# Binder mutations against a PIN domain-containing protein

A phenylalanine on a helix, with leucines nearby and charged residues farther out, marks this site on the target, a PIN domain-containing protein from Cyanophyceae.

Target sequence: MNGMKLDYLIDTNIFISLFNDQLSEPIPDSQLGYSIITKIELLSFTSLSEEEEKLIRTSLKSLSEISLNSNIADIAEKTIQLRQKYNLKIPDAIIVSSAWETQSILITNDQQLKKINEIEIISLGTKTP

Starting minibinder, 74 residues: MKIKKSKNFLEWLIGAAAVATRVHGGLDDASDEAVIERYFENPGEDELDRVSGYTVEQIKAVMRRELERYRASQ

Modelled complex:
């Protein structure tokens, strides 16, 4: 409760929508985090320019990173349960498990994750053509 | 993936930096102006003026707005 608690965990697709100017609703003004999986996914795009890499790293620098090394046993157990229950791909299961472990709300526009009952999930509106 | 430096993205980036300065700097009880001053006193900051293309005055205006919104949400 001391202001170090994470309010929201941001999924990869939200960052992509933000970067493409496709969000029509703002990301909440709160204590925000991301999974190390999301950092890997964003920085693994082929053909990123130096400016694009700098912008991604700068975007993540102000946010809390949920790493696998400090919570790996608990996150691994939750990941196993979520994969068995929902047949999730490993990256998705780790991201959801990280939100579960930190008691944060997952922000994602992946509608297939909405079925997950163990955490609260919200979506952000996107622009239409 | 192509990153657009839209107003929406750049102002979110500035706001995230301001909130991080308050929260990670232990400035929960400080005025918004003190938080903004702390951000600009740190020589290793993210070069927001160069990344965003905003002037320091414009960055401070965005920070004030975003810090007010953050306080209202607490």
């Amino acid at each position: 409760m001391n202001g170090m608690k994470l309010d929201y965990l941001i999924d990869t697709n939200i960052f992509i929508s933000l970067f493409n100017d496709q969000l029509s609703e703002p990301i909440p003004d709160s204590q925000l985090g991301y999974s190390i999986i999301t950092k890997i996914e964003l920085l693994s795009f082929t053909s990123l320019s130096e400016e694009e890499e700098k912008l991604i790293r700068t975007s993540l620098k102000s946010l809390s990173e949920i790493s696998l090394n400090s919570n790996i046993a608990d996150i691994a157990e939750k990941t196993i349960q979520l994969r068995q229950k929902y047949n999730l791909k490993i990256p998705d299961a780790i991201i959801v498990s990280s939100a579960w472990e930190t008691q944060s709300i997952l922000i994602t526009n992946d509608q297939q994750l909405k079925k997950i009952n163990e955490i609260e999930i919200i979506s952000l509106g996107t622009k239409t053509p | 993936m192509k990153i657009k430096k839209s107003k929406n993205f750049l102002e979110w980036l500035i706001g995230a930096a301001a909130v991080a300065t308050r929260v990670h700097g232990g400035l929960d009880d400080a005025s918004d102006e003190a938080v903004i001053e702390r951000y600009f006193e740190n020589p290793g900051e993210d070069e927001l003026d160069r990344v965003s293309g905003y002037t320091v005055e414009q960055i401070k205006a965005v920070m004030r707005r975003e810090l007010e919104r953050y306080r209202a949400s607490q």

All structures and outcomes here are computed rather than measured, so real binding may differ. Each step tests a binder mutation against the template, the best design so far, which changes only where stated.

## Step 1: R50I

Problem: Were the binder to carry R50I, how would it fare against the template?

Solution: Likely better, and R50I enters the template. In binder helix 3, Arg50 has no steady partner, whereas Ile50 rests against target Leu55 and Thr58. A branched hydrocarbon probably suits this partly nonpolar helix face. Target Lys54 also switches its salt bridge from binder Glu47 to Asp46.

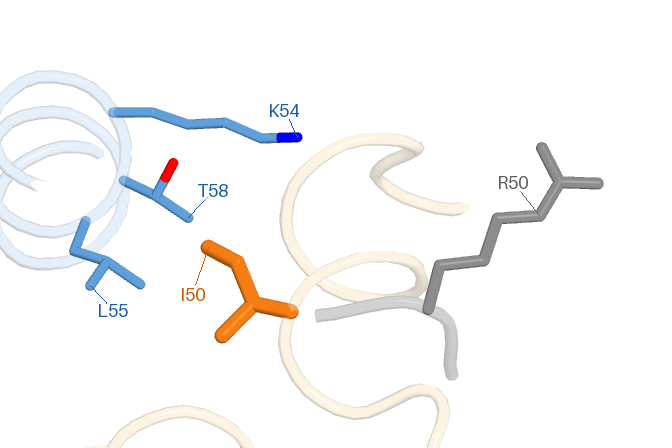
R50I, with the old side chain gray, the new one orange, and target Lys54, Leu55 and Thr58 blue. In every panel, a dashed line is a polar contact in that particular model; the description keeps to bonds found in a majority of the models.

## Step 2: I50Q

Problem: Does I50Q damage predicted binding?

Solution: It does; modelled binding suffers. Gln50 only grazes target Lys54 and gives up Leu55 and Thr58, while binder Asp46 loses its salt bridge. A polar amide seems a poor substitute for nonpolar packing.

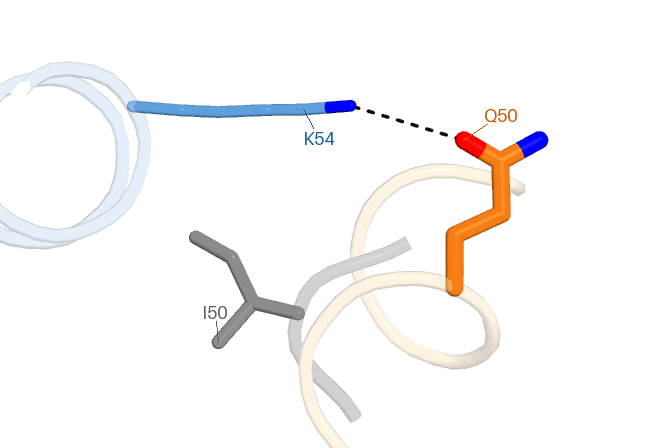
I50Q beside target Lys54.

## Step 3: N8I

Problem: Should you expect N8I to boost binding?

Solution: No, expect no change. In binder helix 1, Asn8 skims target Leu18, Asp21, Leu23 and Lys127, and Ile8 skims only the leucines. The added hydrocarbon apparently buries too little to matter.

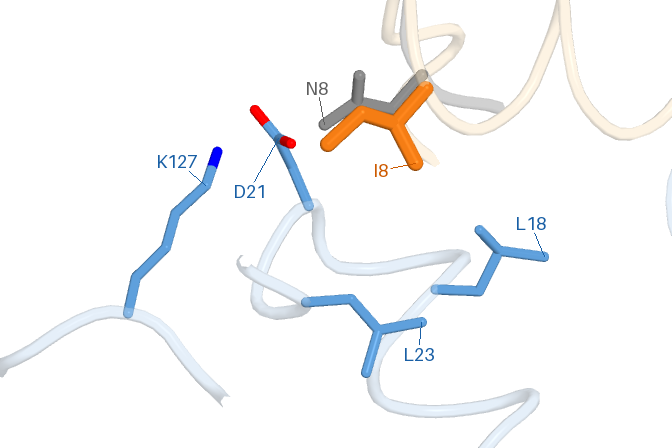
N8I with target Leu18, Asp21, Leu23 and Lys127.

## Step 4: I50H

Problem: Would I50H make a stronger or weaker binder?

Solution: Far weaker, by prediction. His50 leaves target Leu55 and Thr58 without finding another partner, and binder Asp46 and Glu47 lose their bonds to target Lys54 and Ser62. The flat, polar ring probably cannot fit where isoleucine does.

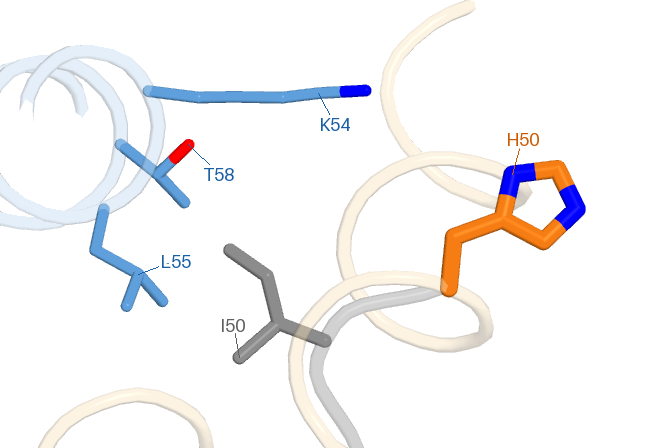
I50H with target Lys54, Leu55 and Thr58.

## Step 5: G44D

Problem: Is the G44D variant predicted to be the better binder?

Solution: Yes, predicted better, and G44D joins the template. Gly44, in a binder loop, makes no lasting contact. Asp44 forms a salt bridge with target Lys61, and binder Asp46 now does too. Negative charge appears to complement this lysine-bearing target helix.

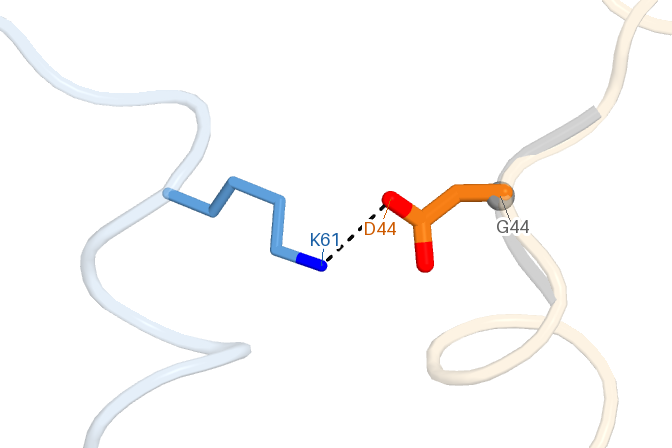
G44D beside target Lys61.

## Step 6: V19I

Problem: Is V19I worth synthesizing for tighter binding?

Solution: Probably not; predicted binding looks unchanged. In binder helix 1, Val19 brushes target Ser30, while Ile19 leans on Asp29. Hydrocarbon against a charged loop residue presumably earns little.

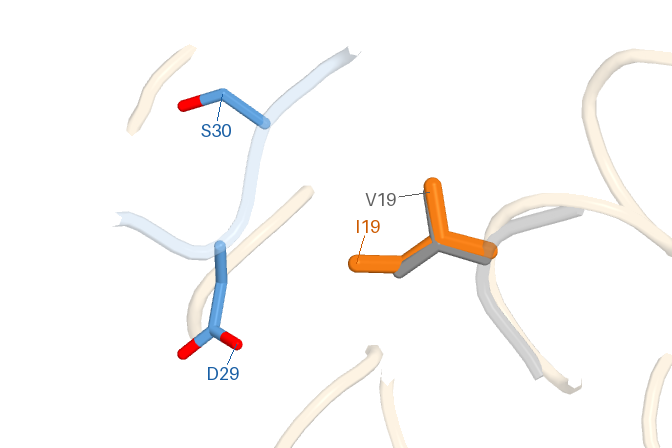
V19I with target Asp29 and Ser30.

## Step 7: W12F

Problem: How would a binder carrying W12F fare against the template?

Solution: Likely on par. Trp12, in binder helix 1, lies against target Leu18, Ile27, Ser59 and Leu63. Phe12 keeps the nonpolar partners and trades Ser59 for Leu32, suggesting that either aromatic side chain can cover this patch.

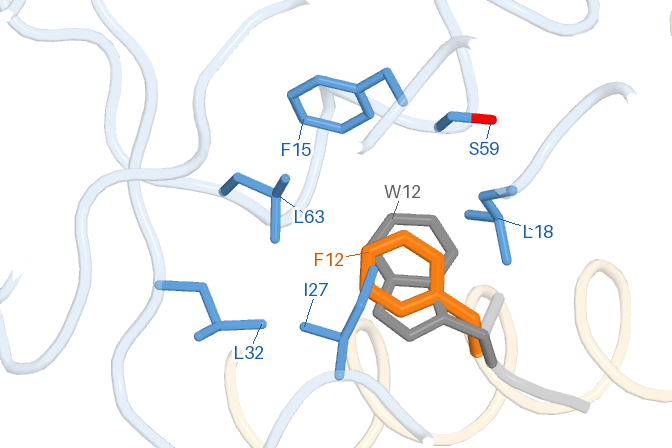
W12F among target Phe15, Leu18, Ile27, Leu32, Ser59 and Leu63.

## Step 8: A20M

Problem: Does A20M harm predicted binding?

Solution: It does; computed binding declines. Ala20 and Met20, in binder helix 1, both touch target Ser62, so the contacts do not explain the result. Space may be limited here.

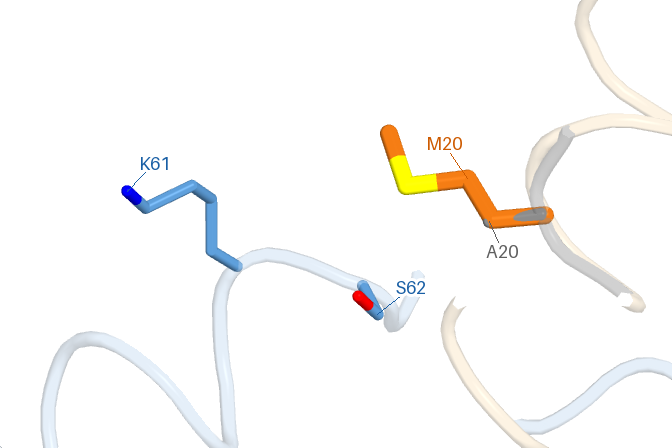
A20M with target Lys61 and Ser62.

## Step 9: T55S

Problem: Should you expect a boost from T55S?

Solution: No, expect no change. Neither threonine nor serine at this binder loop position steadily engages the target.

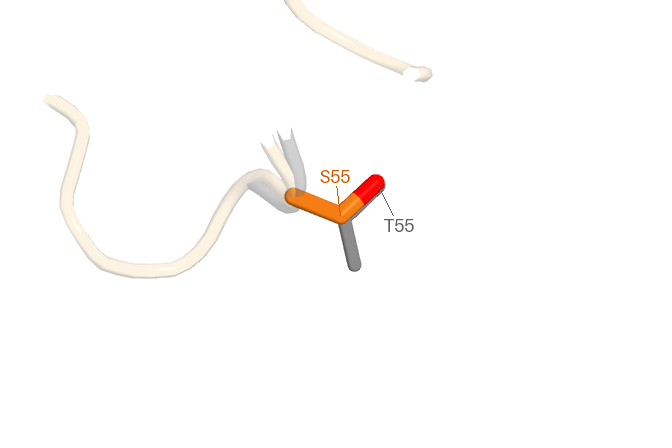
T55S, with no target residue close enough to draw.

## Step 10: N8M

Problem: With N8M, would you call the binder stronger or weaker?

Solution: Neither; it is predicted comparable. In this template, binder Asn8 hydrogen-bonds to target Asp21. Met8 instead stretches across target Leu18 and Leu23 through Pro26, while binder Lys5 loses its salt bridge to target Glu51. New packing and lost polar bonds may cancel.

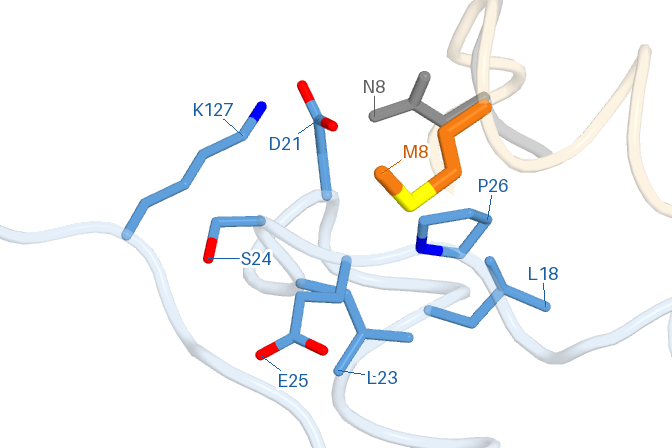
N8M with target Leu18, Asp21, Leu23 through Pro26, and Lys127.

## Step 11: D46Y

Problem: Is D46Y predicted to give the better binder?

Solution: No, predicted worse. Asp46, in binder helix 3, pairs with target Lys54 and Lys61. Tyr46 lies against Lys61 and Ser62 but has no charge, and binder Asp44 also parts from Lys61. The ring probably cannot repay the lost salt bridges.

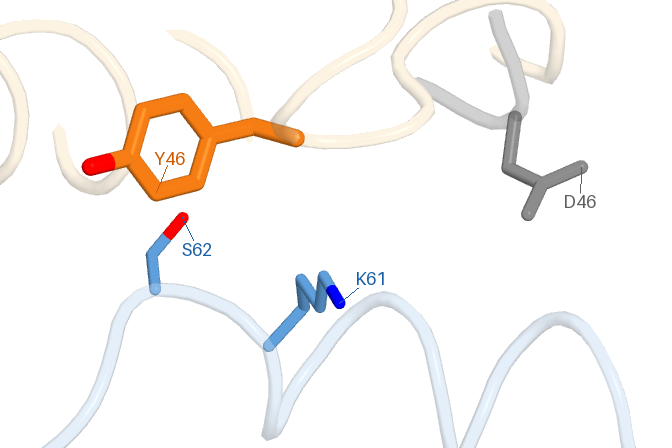
D46Y with target Lys61 and Ser62.

## Step 12: I3K

Problem: Is I3K worth making if your goal is tighter binding?

Solution: No, it is predicted to bind far worse. Ile3, in the binder's N-terminal loop, nestles among target Phe19, Glu52, Leu55 and Ile56. Lys3 holds none of them. The backbone hydrogen bond from binder Lys4 to target Phe19 also goes, as does the contact of binder Met1 with target Phe45. A charge in this largely nonpolar pocket probably loosens the whole loop.

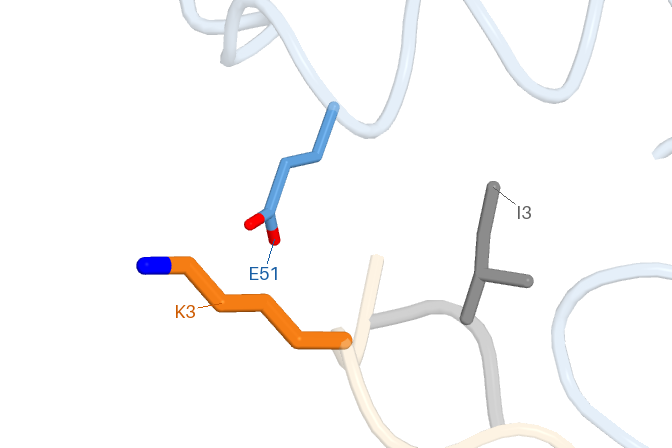
I3K beside target Glu51.

## Step 13: D46L

Problem: Were the binder to carry D46L, how would it compare with the template?

Solution: Likely worse. Leu46 only grazes target Thr58 and cannot form aspartate's salt bridges with Lys54 and Lys61. As with tyrosine, the missing charge is the likely cause.

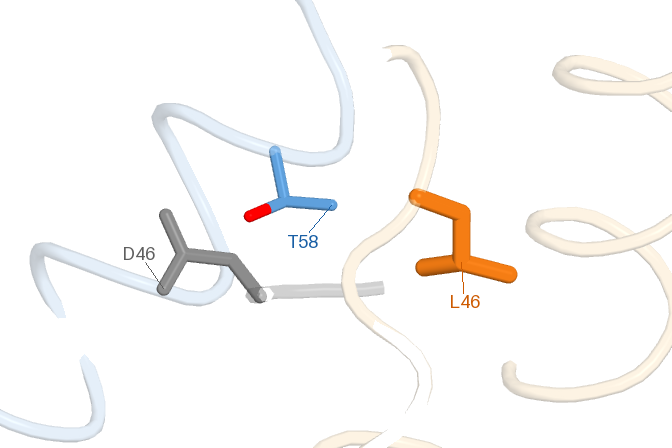
D46L beside target Thr58.

## Step 14: K5S

Problem: Does K5S damage modelled binding?

Solution: It does; binding is expected to suffer. Lys5, in the binder's N-terminal loop, pairs with target Glu51 and lies along Leu55. Ser5 does neither, probably because it lacks both charge and reach.

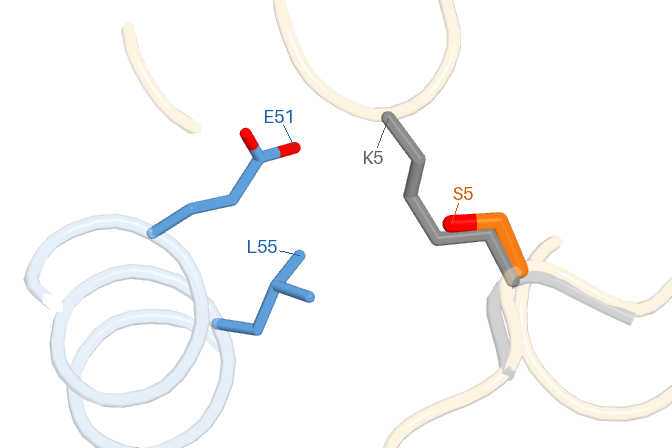
K5S with target Glu51 and Leu55.

## Step 15: L13H

Problem: Should you expect L13H to boost binding?

Solution: No, expect a decline. Leu13, in binder helix 1, touches target Thr58, and His13 adds Ser59. However, binder Lys5 loses target Glu51, and binder Phe9 loses target Leu55. A polar ring here may unsettle its neighbours.

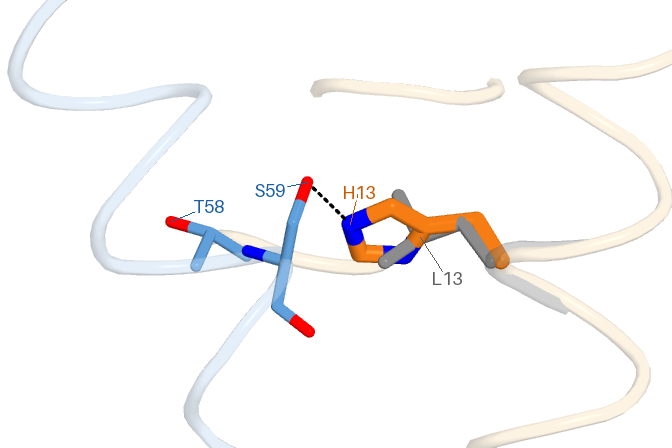
L13H with target Thr58 and Ser59.

## Step 16: L13Y

Problem: Would L13Y leave the binder stronger or weaker?

Solution: Weaker, as modelled. Tyr13 meets target Ser59 instead of Thr58, while binder Lys5 and Glu47 lose their bonds to target Glu51 and Ser62. The ring's bulk or its polar hydroxyl could be responsible.

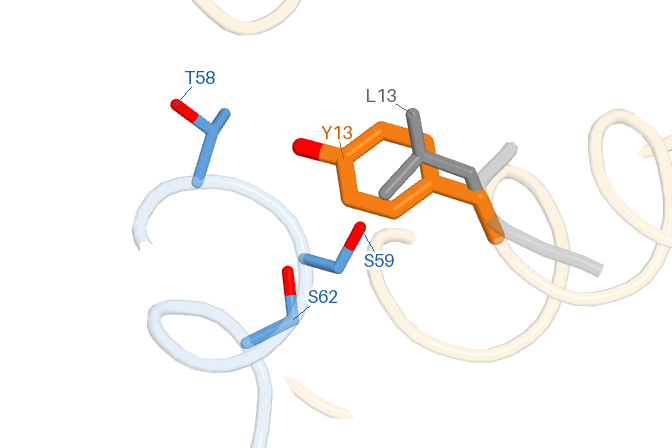
L13Y with target Thr58, Ser59 and Ser62.

## Step 17: D44K

Problem: Is the D44K variant predicted to bind better?

Solution: No, predicted worse. Lys44 forfeits the salt bridge to target Lys61, and binder Asp46 loses its bridge to target Lys54. Reversing the charge plausibly turns attraction into repulsion.

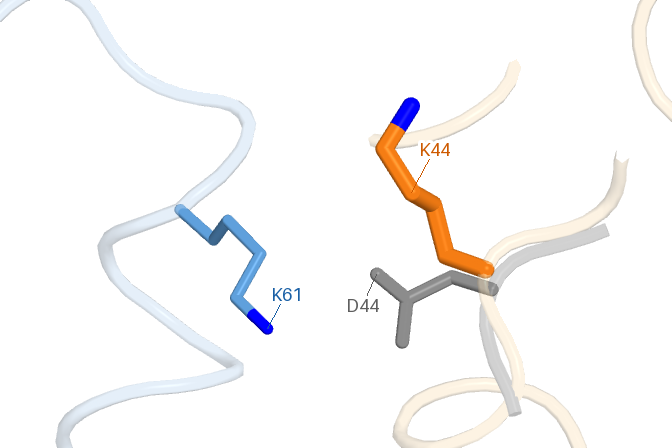
D44K beside target Lys61.

## Step 18: E66K

Problem: Is E66K worth synthesizing for tighter binding?

Solution: Likely yes; predicted binding improves, and E66K joins the template. Glu66, in binder helix 4, puts a negative charge beside target Asp29. Lys66 keeps the contact and forms a salt bridge, probably replacing repulsion with attraction.

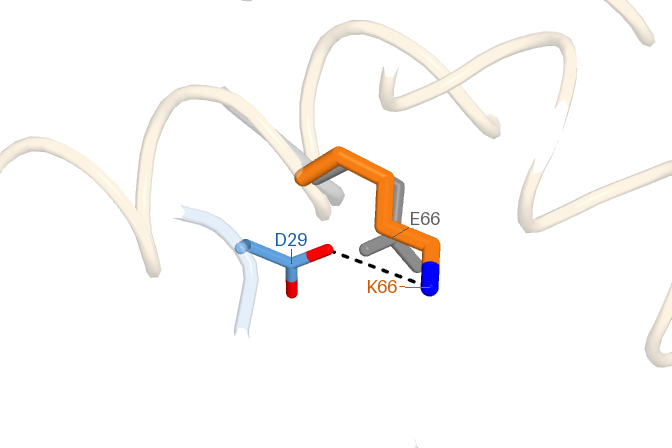
E66K beside target Asp29.

## Step 19: L13F

Problem: How would a binder carrying L13F fare against the template?

Solution: Likely on par. Binder Leu13 now only brushes target Thr58 and Ser59. Phe13 sits more closely against both, though binder Lys5 loses its bridge to target Glu51. Since this ring is tolerated, polarity may explain the histidine and tyrosine results better than size, although those used an earlier template.

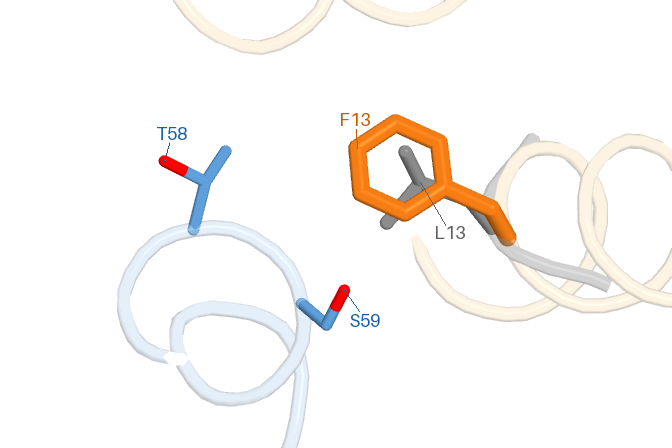
L13F with target Thr58 and Ser59.

## The design with G44D/R50I/E66K

The best design overall carries G44D/R50I/E66K. It is predicted to bind far better than the start, and its interface is modelled with confidence.

Final sequence: MKIKKSKNFLEWLIGAAAVATRVHGGLDDASDEAVIERYFENPDEDELDIVSGYTVEQIKAVMRRKLERYRASQ

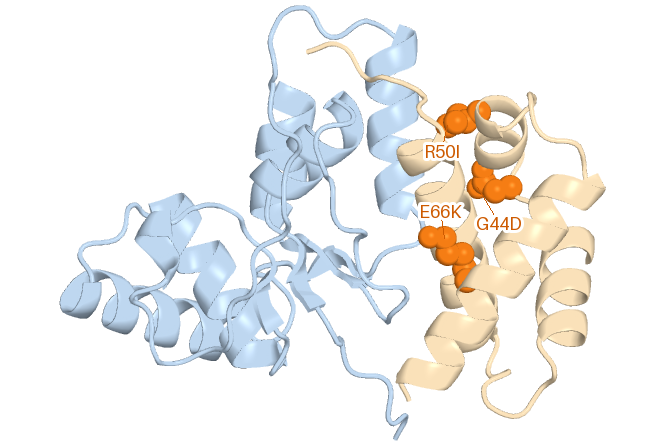
The final complex, with the target pale blue, the binder pale orange and the G44D/R50I/E66K side chains as orange spheres.

## What this target wants from a binder

The predictions favor a nonpolar centre. Binder Ile3 and Phe9 cover target Phe19 and Leu55, and binder Ile50 covers target Leu55 and Thr58. Binder position 12 accepts tryptophan or phenylalanine against target Leu18, Ile27 and Leu63, and position 13 accepts leucine or phenylalanine.

Around that centre, they favor complementary charges: binder Asp44 and Asp46 facing the target's Lys54 and Lys61 patch, binder Lys5 facing target Glu51, and binder Lys66 facing target Asp29.

On the binder, the mutations tried at positions 8, 19 and 55 make little predicted difference. The predictions argue against lysine at 3, polar or charged side chains at 50, polar rings at 13, methionine in place of the small Ala20, and removing or reversing the matched charges.